# Antibody substitutions against UPF0235 protein A2511_10715

Our target is the bacterial UPF0235 protein A2511_10715.

Target sequence: MDCLHLEKDGSITILIYVQPRSSKTAIQGFHAGALKLCTTAPPVDGKANTAITQFIAKFFGIPKSGVTLKKGDQSRHKSFSLKGLTLDQAQAALAEI

Starting antibody Fv, with heavy (HC) and light (LC) chains each numbered sequentially: VH: QVQLVQSGAEVKKPGSSVKVSCKASGGDFDTFNISWVRQAPGQGLEWMGWIFLLANKINYAQKFQGRVIITADESSNTAYMELNSLKSEDTAVYYCAKKQRIRAPRGGGAVRTGLDIWGQGTMVTVSS VL: DIVLTQTPLSLPVSLGDQASISCRSSQSLLRSNGNTNFHWYLQKPGQSPKLLIYKVSNRFSGVPDRFSGSGSGTDFTLKISRVEAEDLGVYFCSQSTRYPIITFGAGTKLELK

In silico complex, binder last:
Amino acid sequence: MDCLHLEKDGSITILIYVQPRSSKTAIQGFHAGALKLCTTAPPVDGKANTAITQFIAKFFGIPKSGVTLKKGDQSRHKSFSLKGLTLDQAQAALAEI
Amino acid sequence: QVQLVQSGAEVKKPGSSVKVSCKASGGDFDTFNISWVRQAPGQGLEWMGWIFLLANKINYAQKFQGRVIITADESSNTAYMELNSLKSEDTAVYYCAKKQRIRAPRGGGAVRTGLDIWGQGTMVTVSS
Amino acid sequence: DIVLTQTPLSLPVSLGDQASISCRSSQSLLRSNGNTNFHWYLQKPGQSPKLLIYKVSNRFSGVPDRFSGSGSGTDFTLKISRVEAEDLGVYFCSQSTRYPIITFGAGTKLELK
């Protein structure tokens, strides 16, 4: 899965492409090797990062504390660290999309 | 804690449509994957399709593609299944059921696999 | 498409008997990561189906330990070590390993002799 990378510490990095100005935060497929999410807030807004963090935690079924923004605080191209799940579990969740 | 409550029985004429509702209580509705499954009298179970709101994704069984419309309304925590161009062969009990989302031990993520919560079923009778 | 074939279709028993139900898949359900989304449901008369066993061998919450599931690849088995009256009904096998579809077996009716 192009958007998932296993790190040395066992955490997973997920690549996110944010499409703004949507009625809700939801998956919209894949974009250039990233998981495409639409959001209600602009990608440069801290509220967008909070909404995406909550969405990722819900989608993978892990605590919000296990989801941390790594890069792209003010960018459509974001990466997040996921803790508390294996690469196989993350791949399985995305394969059912 | 999660319950799925379906709309009441319906009697329909051939060529008409039916729309069955499935209202969820408990849990977080937008994380649900809800399947529709039917059972003709004395027969087995037949999967029709599912909706997954977080993924903004709907999938239909090939047999029903073009006749079934699955939707949901997050504001009312309700999923819907509409079956068009009804035939006598569509006489069945229609169930909604959600996939498990069991948190793995020690917080190791969610497991989505079997259909753990089922609605009570909605009898749809198609008679000429 | 994946076809699940259950045998037998009818299984008459006496209370206290051991019962065994087989389900065979037309294609292997083993994934490269070892996951097999294969399940058993029980439908008692007049009720909705209920999840009994998920992912081959895991008992769902509240399911007594007299129920056990096993199998791999194409061949799966549900066993009941000592049948009780509450176990009577129709058992369905199911798979959800092959995205996006869900498939059911035709059912096995567990009934008194």

Every structure and change in binding we discuss is a prediction, with nothing measured.

## 1. HC positions 101 and 103

We begin in CDR-H3, changing HC Arg101 to Phe and HC Arg103 to Asn. These arginines hydrogen-bond to the target's backbone at Lys58 and Gly61, respectively. (Residues without HC or LC are always the target's.)

Carrying both substitutions, the binder is predicted to be impaired relative to the starting design, which remains our best so far, the incumbent. No reliable pose emerges, but plausibly one or both long hydrogen-bond donors are missed.

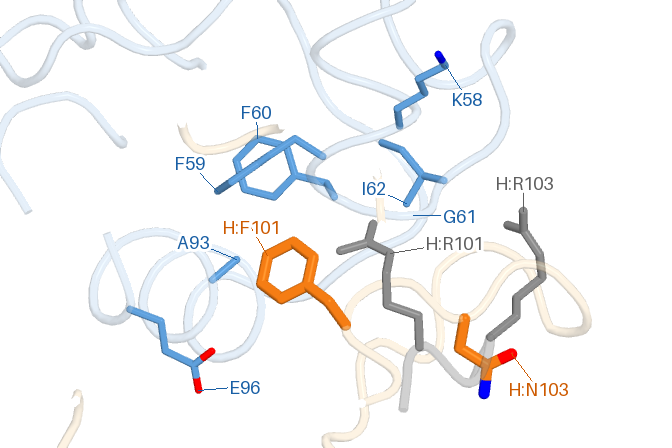
HC Arg101 to Phe and HC Arg103 to Asn are overlaid on the earlier pose, with old side chains gray, new ones orange, and target residues including Lys58 and Gly61 blue. Here and below, any dashes link polar atoms that lie close in one sampled model; some don't hold up in repeat predictions, and the text doesn't count them.

## 2. HC position 54 and LC position 99

Next come HC Leu54 to Met and LC Tyr99 to Asn. The leucine, in CDR-H2, lies against Phe55, Lys58 and Phe59. The tyrosine, in CDR-L3, covers Ala95, Glu96 and Ile97, and hydrogen-bonds to Ile97's backbone.

Predicted binding is far better than the incumbent's, and we keep both. HC Met54 retains the leucine's contacts and adds a backbone-to-backbone hydrogen bond with Ile27, perhaps because its flexibility lets the loop settle. LC Asn99 makes no lasting contact, and the two effects cannot be separated.

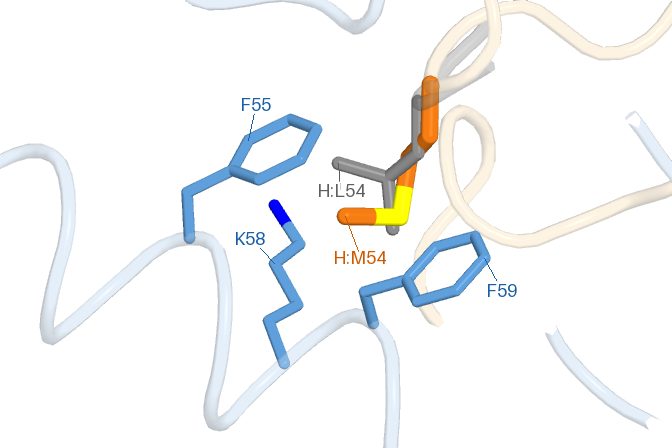
HC Leu54 to Met, beside Phe55, Lys58 and Phe59.

## 3. HC positions 28 and 52

Now take HC Asp28 to Glu and HC Phe52 to His. The CDR-H1 aspartate forms a salt bridge with Lys58, while the phenylalanine rests on Phe59.

The predicted effect is weaker binding. HC Glu28 only grazes Lys58, and HC His52 sits against Glu96 instead of Phe59. Losing either the charge pair or the aromatic contact could account for it.

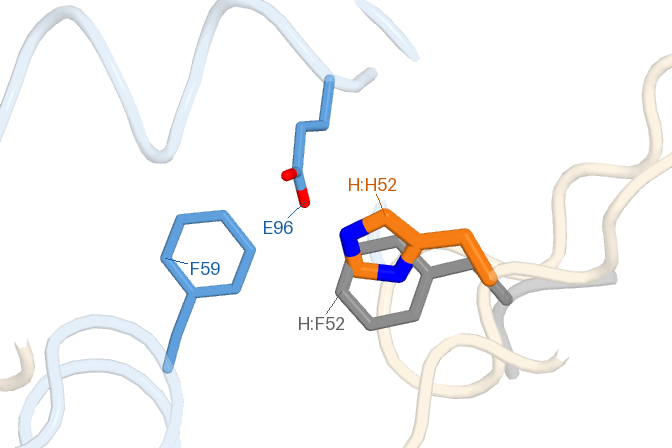
HC Phe52 to His, with Phe59 and Glu96.

## 4. HC positions 54 and 99

Here we change HC Met54 to Trp and HC Lys99 to His. The methionine holds Ile27 and the patch around Phe55; the CDR-H3 lysine just brushes Glu96.

This is expected to be a much weaker binder than the incumbent. The complex cannot be placed with confidence, so crowding by the bulky indole is only a guess.

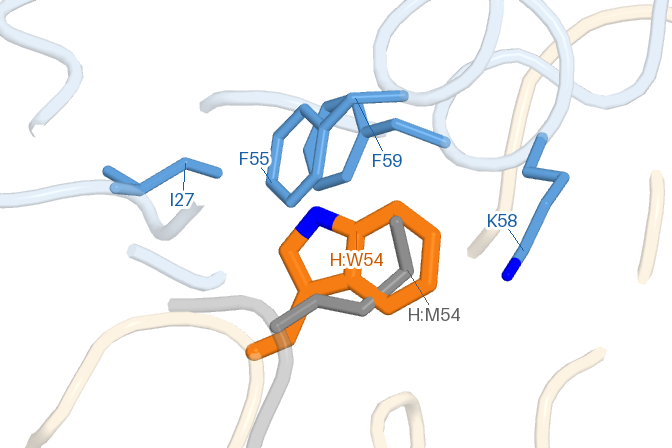
HC Met54 to Trp, near Ile27, Phe55, Lys58 and Phe59.

## 5. HC positions 54 and 101

This variant pairs HC Met54 to Leu with HC Arg101 to Met. Both old residues lie against Phe59, and the arginine also hydrogen-bonds to the backbone of Lys58 and Phe59.

Against the incumbent, it loses heavily on predicted affinity. Again we have no dependable pose. Methionine approaches arginine's length but cannot donate those bonds, which may contribute.

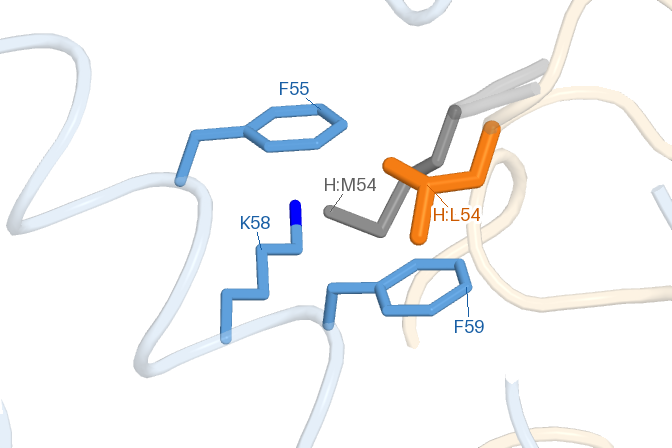
HC Met54 to Leu, facing Phe55, Lys58 and Phe59.

## 6. HC positions 54 and 108

We combine HC Met54 to Trp with HC Gly108 to Gln. The methionine lies on the Phe55 patch, while the CDR-H3 glycine skims Gly84, Leu85 and Gln89.

Carrying these, the binder is predicted to be severely impaired, and its pose is uncertain. Two large losses now share the tryptophan, making it our main suspect.

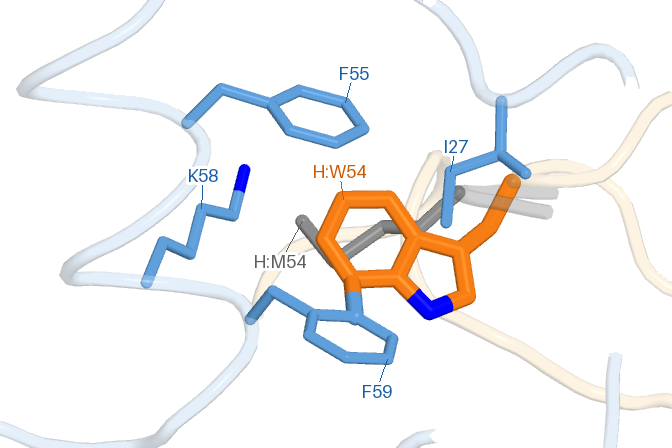
HC Met54 to Trp, shown with Ile27, Phe55, Lys58 and Phe59.

## 7. HC positions 55 and 99

Consider HC Ala55 to Met and HC Lys99 to Gln. The CDR-H2 alanine nestles against Ile97, the target's last residue, and the lysine is marginally in reach of Glu96.

Computed binding is far worse than the incumbent's. HC Met55 reaches Ile27 as well as Ile97, while HC Gln99 holds nothing steadily. The pose shifts, and HC Phe52 and HC Arg101 stop packing against Phe59. The longer side chain may be displacing the binder.

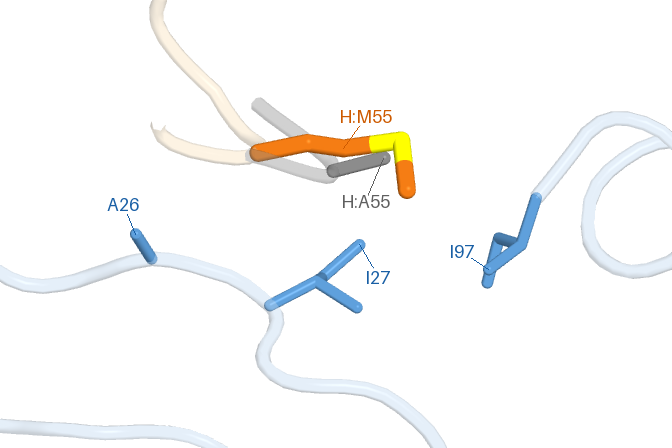
HC Ala55 to Met, among Ala26, Ile27 and Ile97.

## 8. HC positions 55 and 111

Now we try HC Ala55 to Trp with HC Val111 to Glu. The alanine touches Ile97; the CDR-H3 valine scarcely meets Gln89.

The expected effect is that binding weakens. Yet HC Trp55 contacts Ile27, Leu35, Phe59, Leu94 and Ile97, and HC Glu111 meets Ala92. The added contacts do not explain the loss, though a carboxylate near the acidic Asp88 and Glu96 might be unwelcome.

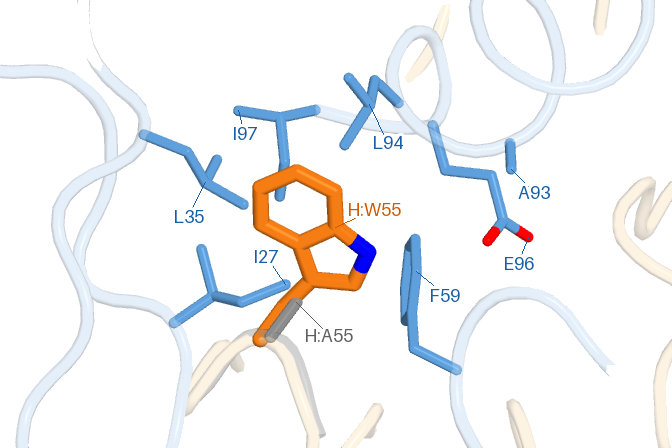
HC Ala55 to Trp, with Ile27, Leu35, Phe59, Leu94 and Ile97.

## 9. HC positions 99 and 101

Our next pair is HC Lys99 to Tyr and HC Arg101 to Leu. The lysine brushes Glu96, and the arginine binds the backbone of Lys58 and Phe59.

The variant is predicted to be a far weaker binder. HC Tyr99 gains a hydrogen bond to Glu96, but HC Leu101 only skims Phe59 and Ala93. Backbone carbonyls near a helix end welcome a positive donor, and leucine presumably leaves that need unmet.

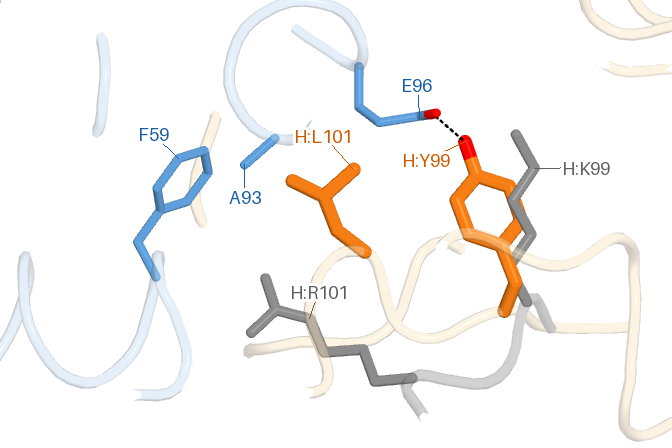
HC Arg101 to Leu and HC Lys99 to Tyr, with the old binder overlaid on the new pose, near Phe59, Ala93 and Glu96.

## 10. HC positions 55 and 112

We turn to HC Ala55 to Pro and HC Arg112 to Asn. The alanine contacts Ile97, while the CDR-H3 arginine lies along Glu96 in a salt bridge.

This variant loses badly on modelled affinity. HC Asn112 offers Glu96 only a neutral hydrogen bond. HC Pro55 moves to Ile27, and neighboring HC Met54 loses its backbone bond there, possibly because proline constrains the loop. Either change could be costly.

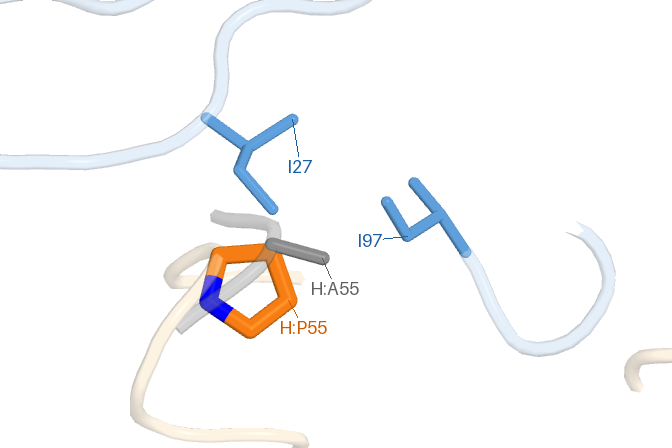
HC Ala55 to Pro, with Ile27 and Ile97.

## 11. HC position 110 and LC position 33

Here are HC Ala110 to Leu and LC Asn33 to Tyr. Both old residues make only glancing contact: the CDR-H3 alanine with Phe60 and Gly61, the CDR-L1 asparagine with Asp88 and Gln91.

Carrying them, the binder is predicted to improve, and it becomes the incumbent. HC Leu110 settles against Gly61, and LC Tyr33 lies across Gln91, Ala92 and Ala95. Small target residues leave room for large partners, so both may help by covering open surface.

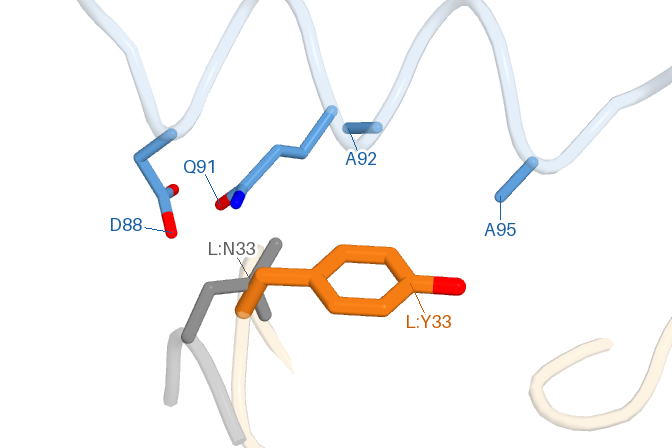
LC Asn33 to Tyr, alongside Asp88, Gln91, Ala92 and Ala95.

## 12. HC position 50 and LC position 33

We next change HC Trp50 to Tyr and LC Tyr33 to Arg. The CDR-H2 tryptophan hardly reaches Glu96; the tyrosine covers Gln91, Ala92 and Ala95.

Predicted binding is worse than the incumbent's. HC Tyr50 hydrogen-bonds to Glu96's backbone, while LC Arg33 forms a salt bridge with Asp88 and a hydrogen bond with Gln91. Exposed polar bonds compete with water, and may not repay uncovering the alanines.

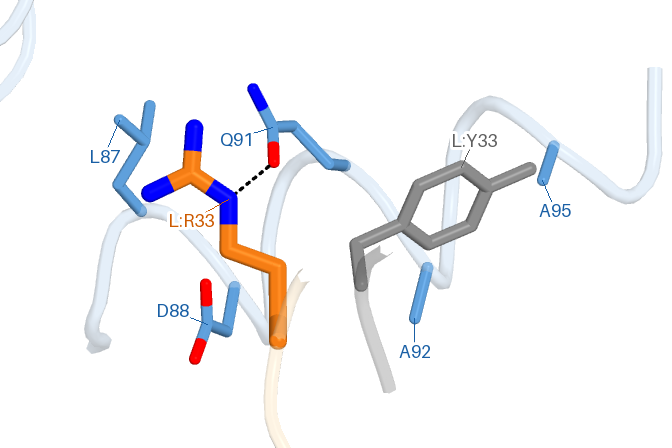
LC Tyr33 to Arg, near Asp88, Gln91, Ala92 and Ala95.

## 13. HC position 101 and LC position 99

Take HC Arg101 to Tyr together with LC Asn99 to Tyr. In this incumbent, the arginine hydrogen-bonds to the backbone of Lys58, and the asparagine to that of Ala95.

The computed effect is much weaker binding. HC Tyr101 bonds to Phe59's backbone instead, and LC Tyr99 regains its contacts with Glu96 and Ile97. A neutral hydroxyl may be a poor substitute for arginine, although the restored LC tyrosine could share the blame.

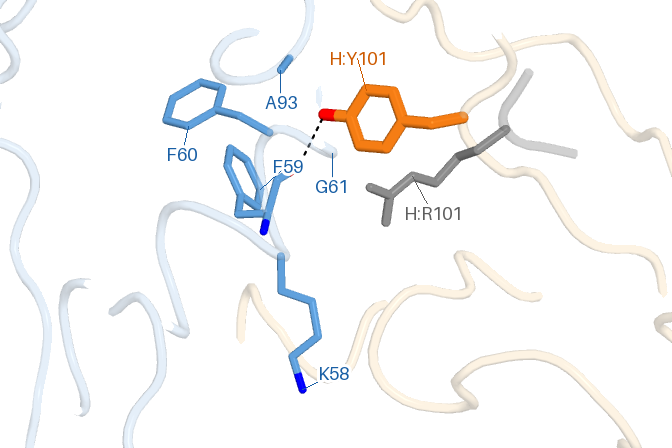
HC Arg101 to Tyr, beside Lys58, Phe59, Phe60 and Gly61.

## 14. HC positions 52 and 111

Now come HC Phe52 to Trp and HC Val111 to Ile. The phenylalanine rests on Phe59, and the valine grazes Gln89.

This is predicted to be a stronger binder than the incumbent, so both substitutions go forward. HC Trp52 spans Phe59, Glu96 and Ile97, and HC Lys57 now leans on Ile97. HC Ile111 has no persistent contact, which points to the larger ring without isolating it.

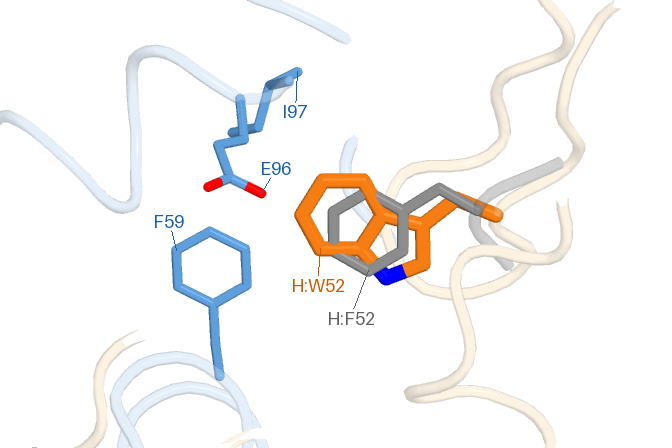
HC Phe52 to Trp, with Phe59, Glu96 and Ile97.

## 15. HC positions 54 and 110

We pair HC Met54 to Trp with HC Leu110 to Ala. The methionine engages Ile27 and the Phe55 patch; the leucine covers Gly61.

The variant loses by a wide margin on predicted affinity. HC Trp54 keeps the methionine's contacts, and HC Ala110 makes a backbone bond with Phe60. However, HC Asp30 and HC Thr31 release Lys58, and HC Gly109 loses its bond to Gly84. The indole may fit only at its neighbors' expense, and the missing leucine may also matter.

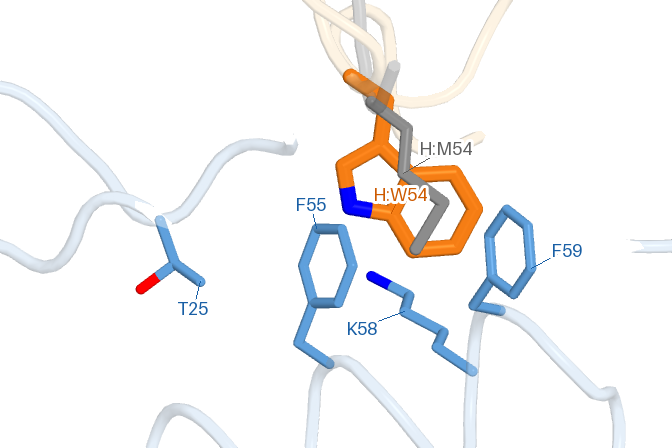
HC Met54 to Trp, near Thr25, Phe55, Lys58 and Phe59.

## 16. HC positions 54 and 104

Consider HC Met54 to Leu and HC Ala104 to Asn. The methionine bonds to Ile27 through its backbone while covering the Phe55 patch, and the CDR-H3 alanine brushes Gln89.

Carrying these, the binder is expected to be impaired. HC Asn104 remains peripheral. HC Leu54 covers the same patch but lacks the Ile27 bond, although HC Asn56 picks one up, and HC Gly109 lets go of Gly84. This fits a preference for methionine's unbranched shape.

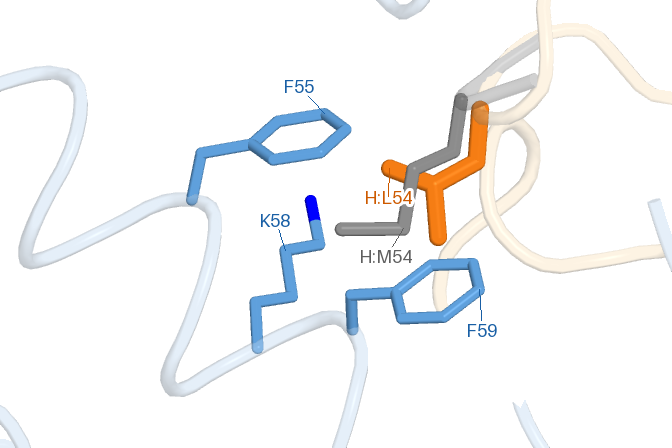
HC Met54 to Leu, against Phe55, Lys58 and Phe59.

## 17. HC position 108 and LC position 33

Here we change HC Gly108 to Ile and LC Tyr33 to Arg. The glycine skims Gly84, Leu85 and Gln89, while the tyrosine lies over Gln91, Ala92 and Ala95.

Modelled binding is worse than the incumbent's. HC Ile108 contacts Leu85 and Thr86 and makes a backbone bond to Gln89, but LC Arg33 engages only Gln91. HC Gly107 and LC Gly34 lose their bonds to Gln89 and Asp88. Uncovering the alanines is again a plausible cost.

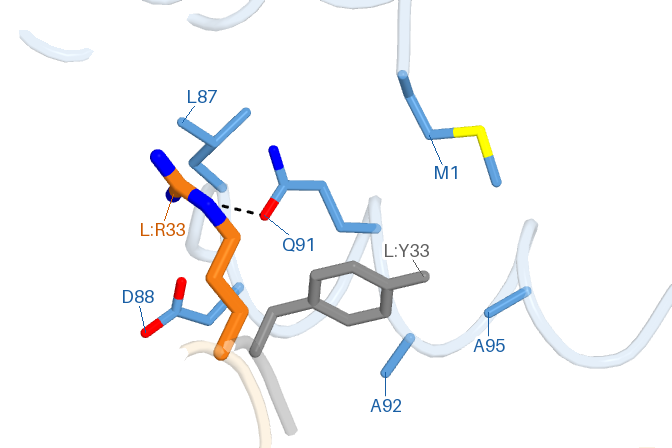
LC Tyr33 to Arg, shown with Asp88, Gln91, Ala92 and Ala95.

## 18. HC positions 109 and 112

We take HC Gly109 to Pro and HC Arg112 to Trp. The glycine's backbone hydrogen-bonds to Gly84 and Gln89; the arginine pairs with Glu96.

The predicted effect is far weaker binding. HC Pro109 touches Leu85 and Gln89 but makes neither bond, and HC Trp112 meets Glu96 without a charge. HC Lys99 takes up a salt bridge there, while HC Arg101 loses its bond to Lys58. Proline's missing amide hydrogen and the lost arginine probably both count.

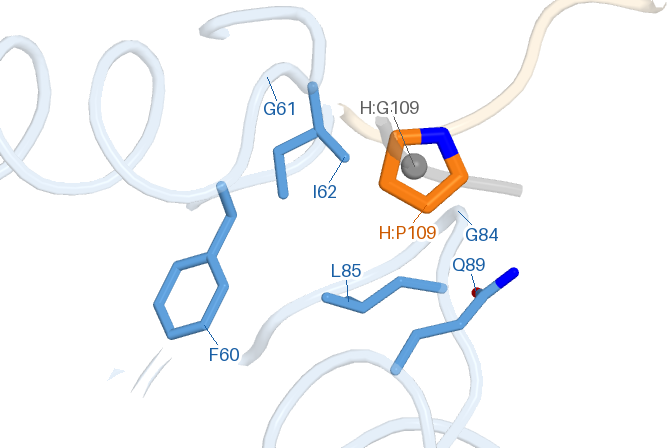
HC Gly109 to Pro, near Gly61, Gly84, Leu85 and Gln89.

## What this target wants from a binder

Our best design is variant 14, predicted to bind far better than the start, with a confidently modelled interface. It carries HC Trp52, HC Met54, HC Leu110, HC Ile111, LC Tyr33 and LC Asn99.

Its sequence is: VH: QVQLVQSGAEVKKPGSSVKVSCKASGGDFDTFNISWVRQAPGQGLEWMGWIWLMANKINYAQKFQGRVIITADESSNTAYMELNSLKSEDTAVYYCAKKQRIRAPRGGGLIRTGLDIWGQGTMVTVSS VL: DIVLTQTPLSLPVSLGDQASISCRSSQSLLRSYGNTNFHWYLQKPGQSPKLLIYKVSNRFSGVPDRFSGSGSGTDFTLKISRVEAEDLGVYFCSQSTRNPIITFGAGTKLELK

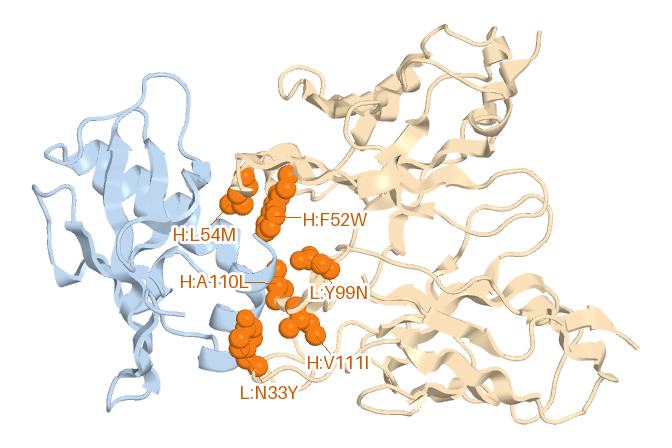
The final complex, with the target pale blue, the binder pale orange, and side chains that differ from the start as orange spheres.

Because substitutions came in pairs, each positional preference is an inference. The predictions favor a hydrophobic center: flexible HC Met54 against Phe55, Lys58 and Phe59, broad HC Trp52 between Phe59 and Ile97, and small HC Ala55 beside them. They also favor covering small target residues, with LC Tyr33 over Ala92 and Ala95, and HC Leu110 over Gly61.

Around that center, they favor retaining polar anchors. HC Asp28 and HC Asp30 pair with Lys58, HC Arg112 pairs with Glu96, and HC Arg101 donates to the backbone of Lys58 and Phe59. HC Gly109 keeps its backbone available to Gly84 and Gln89.

The predictions argue against tryptophan or leucine at HC 54, enlarging HC 55, proline at HC 55 or HC 109, arginine at LC 33, and neutral replacements for HC Arg101 or HC Arg112. Added contacts often fail to raise predicted affinity here, so we should always check what a substitution costs its neighbors.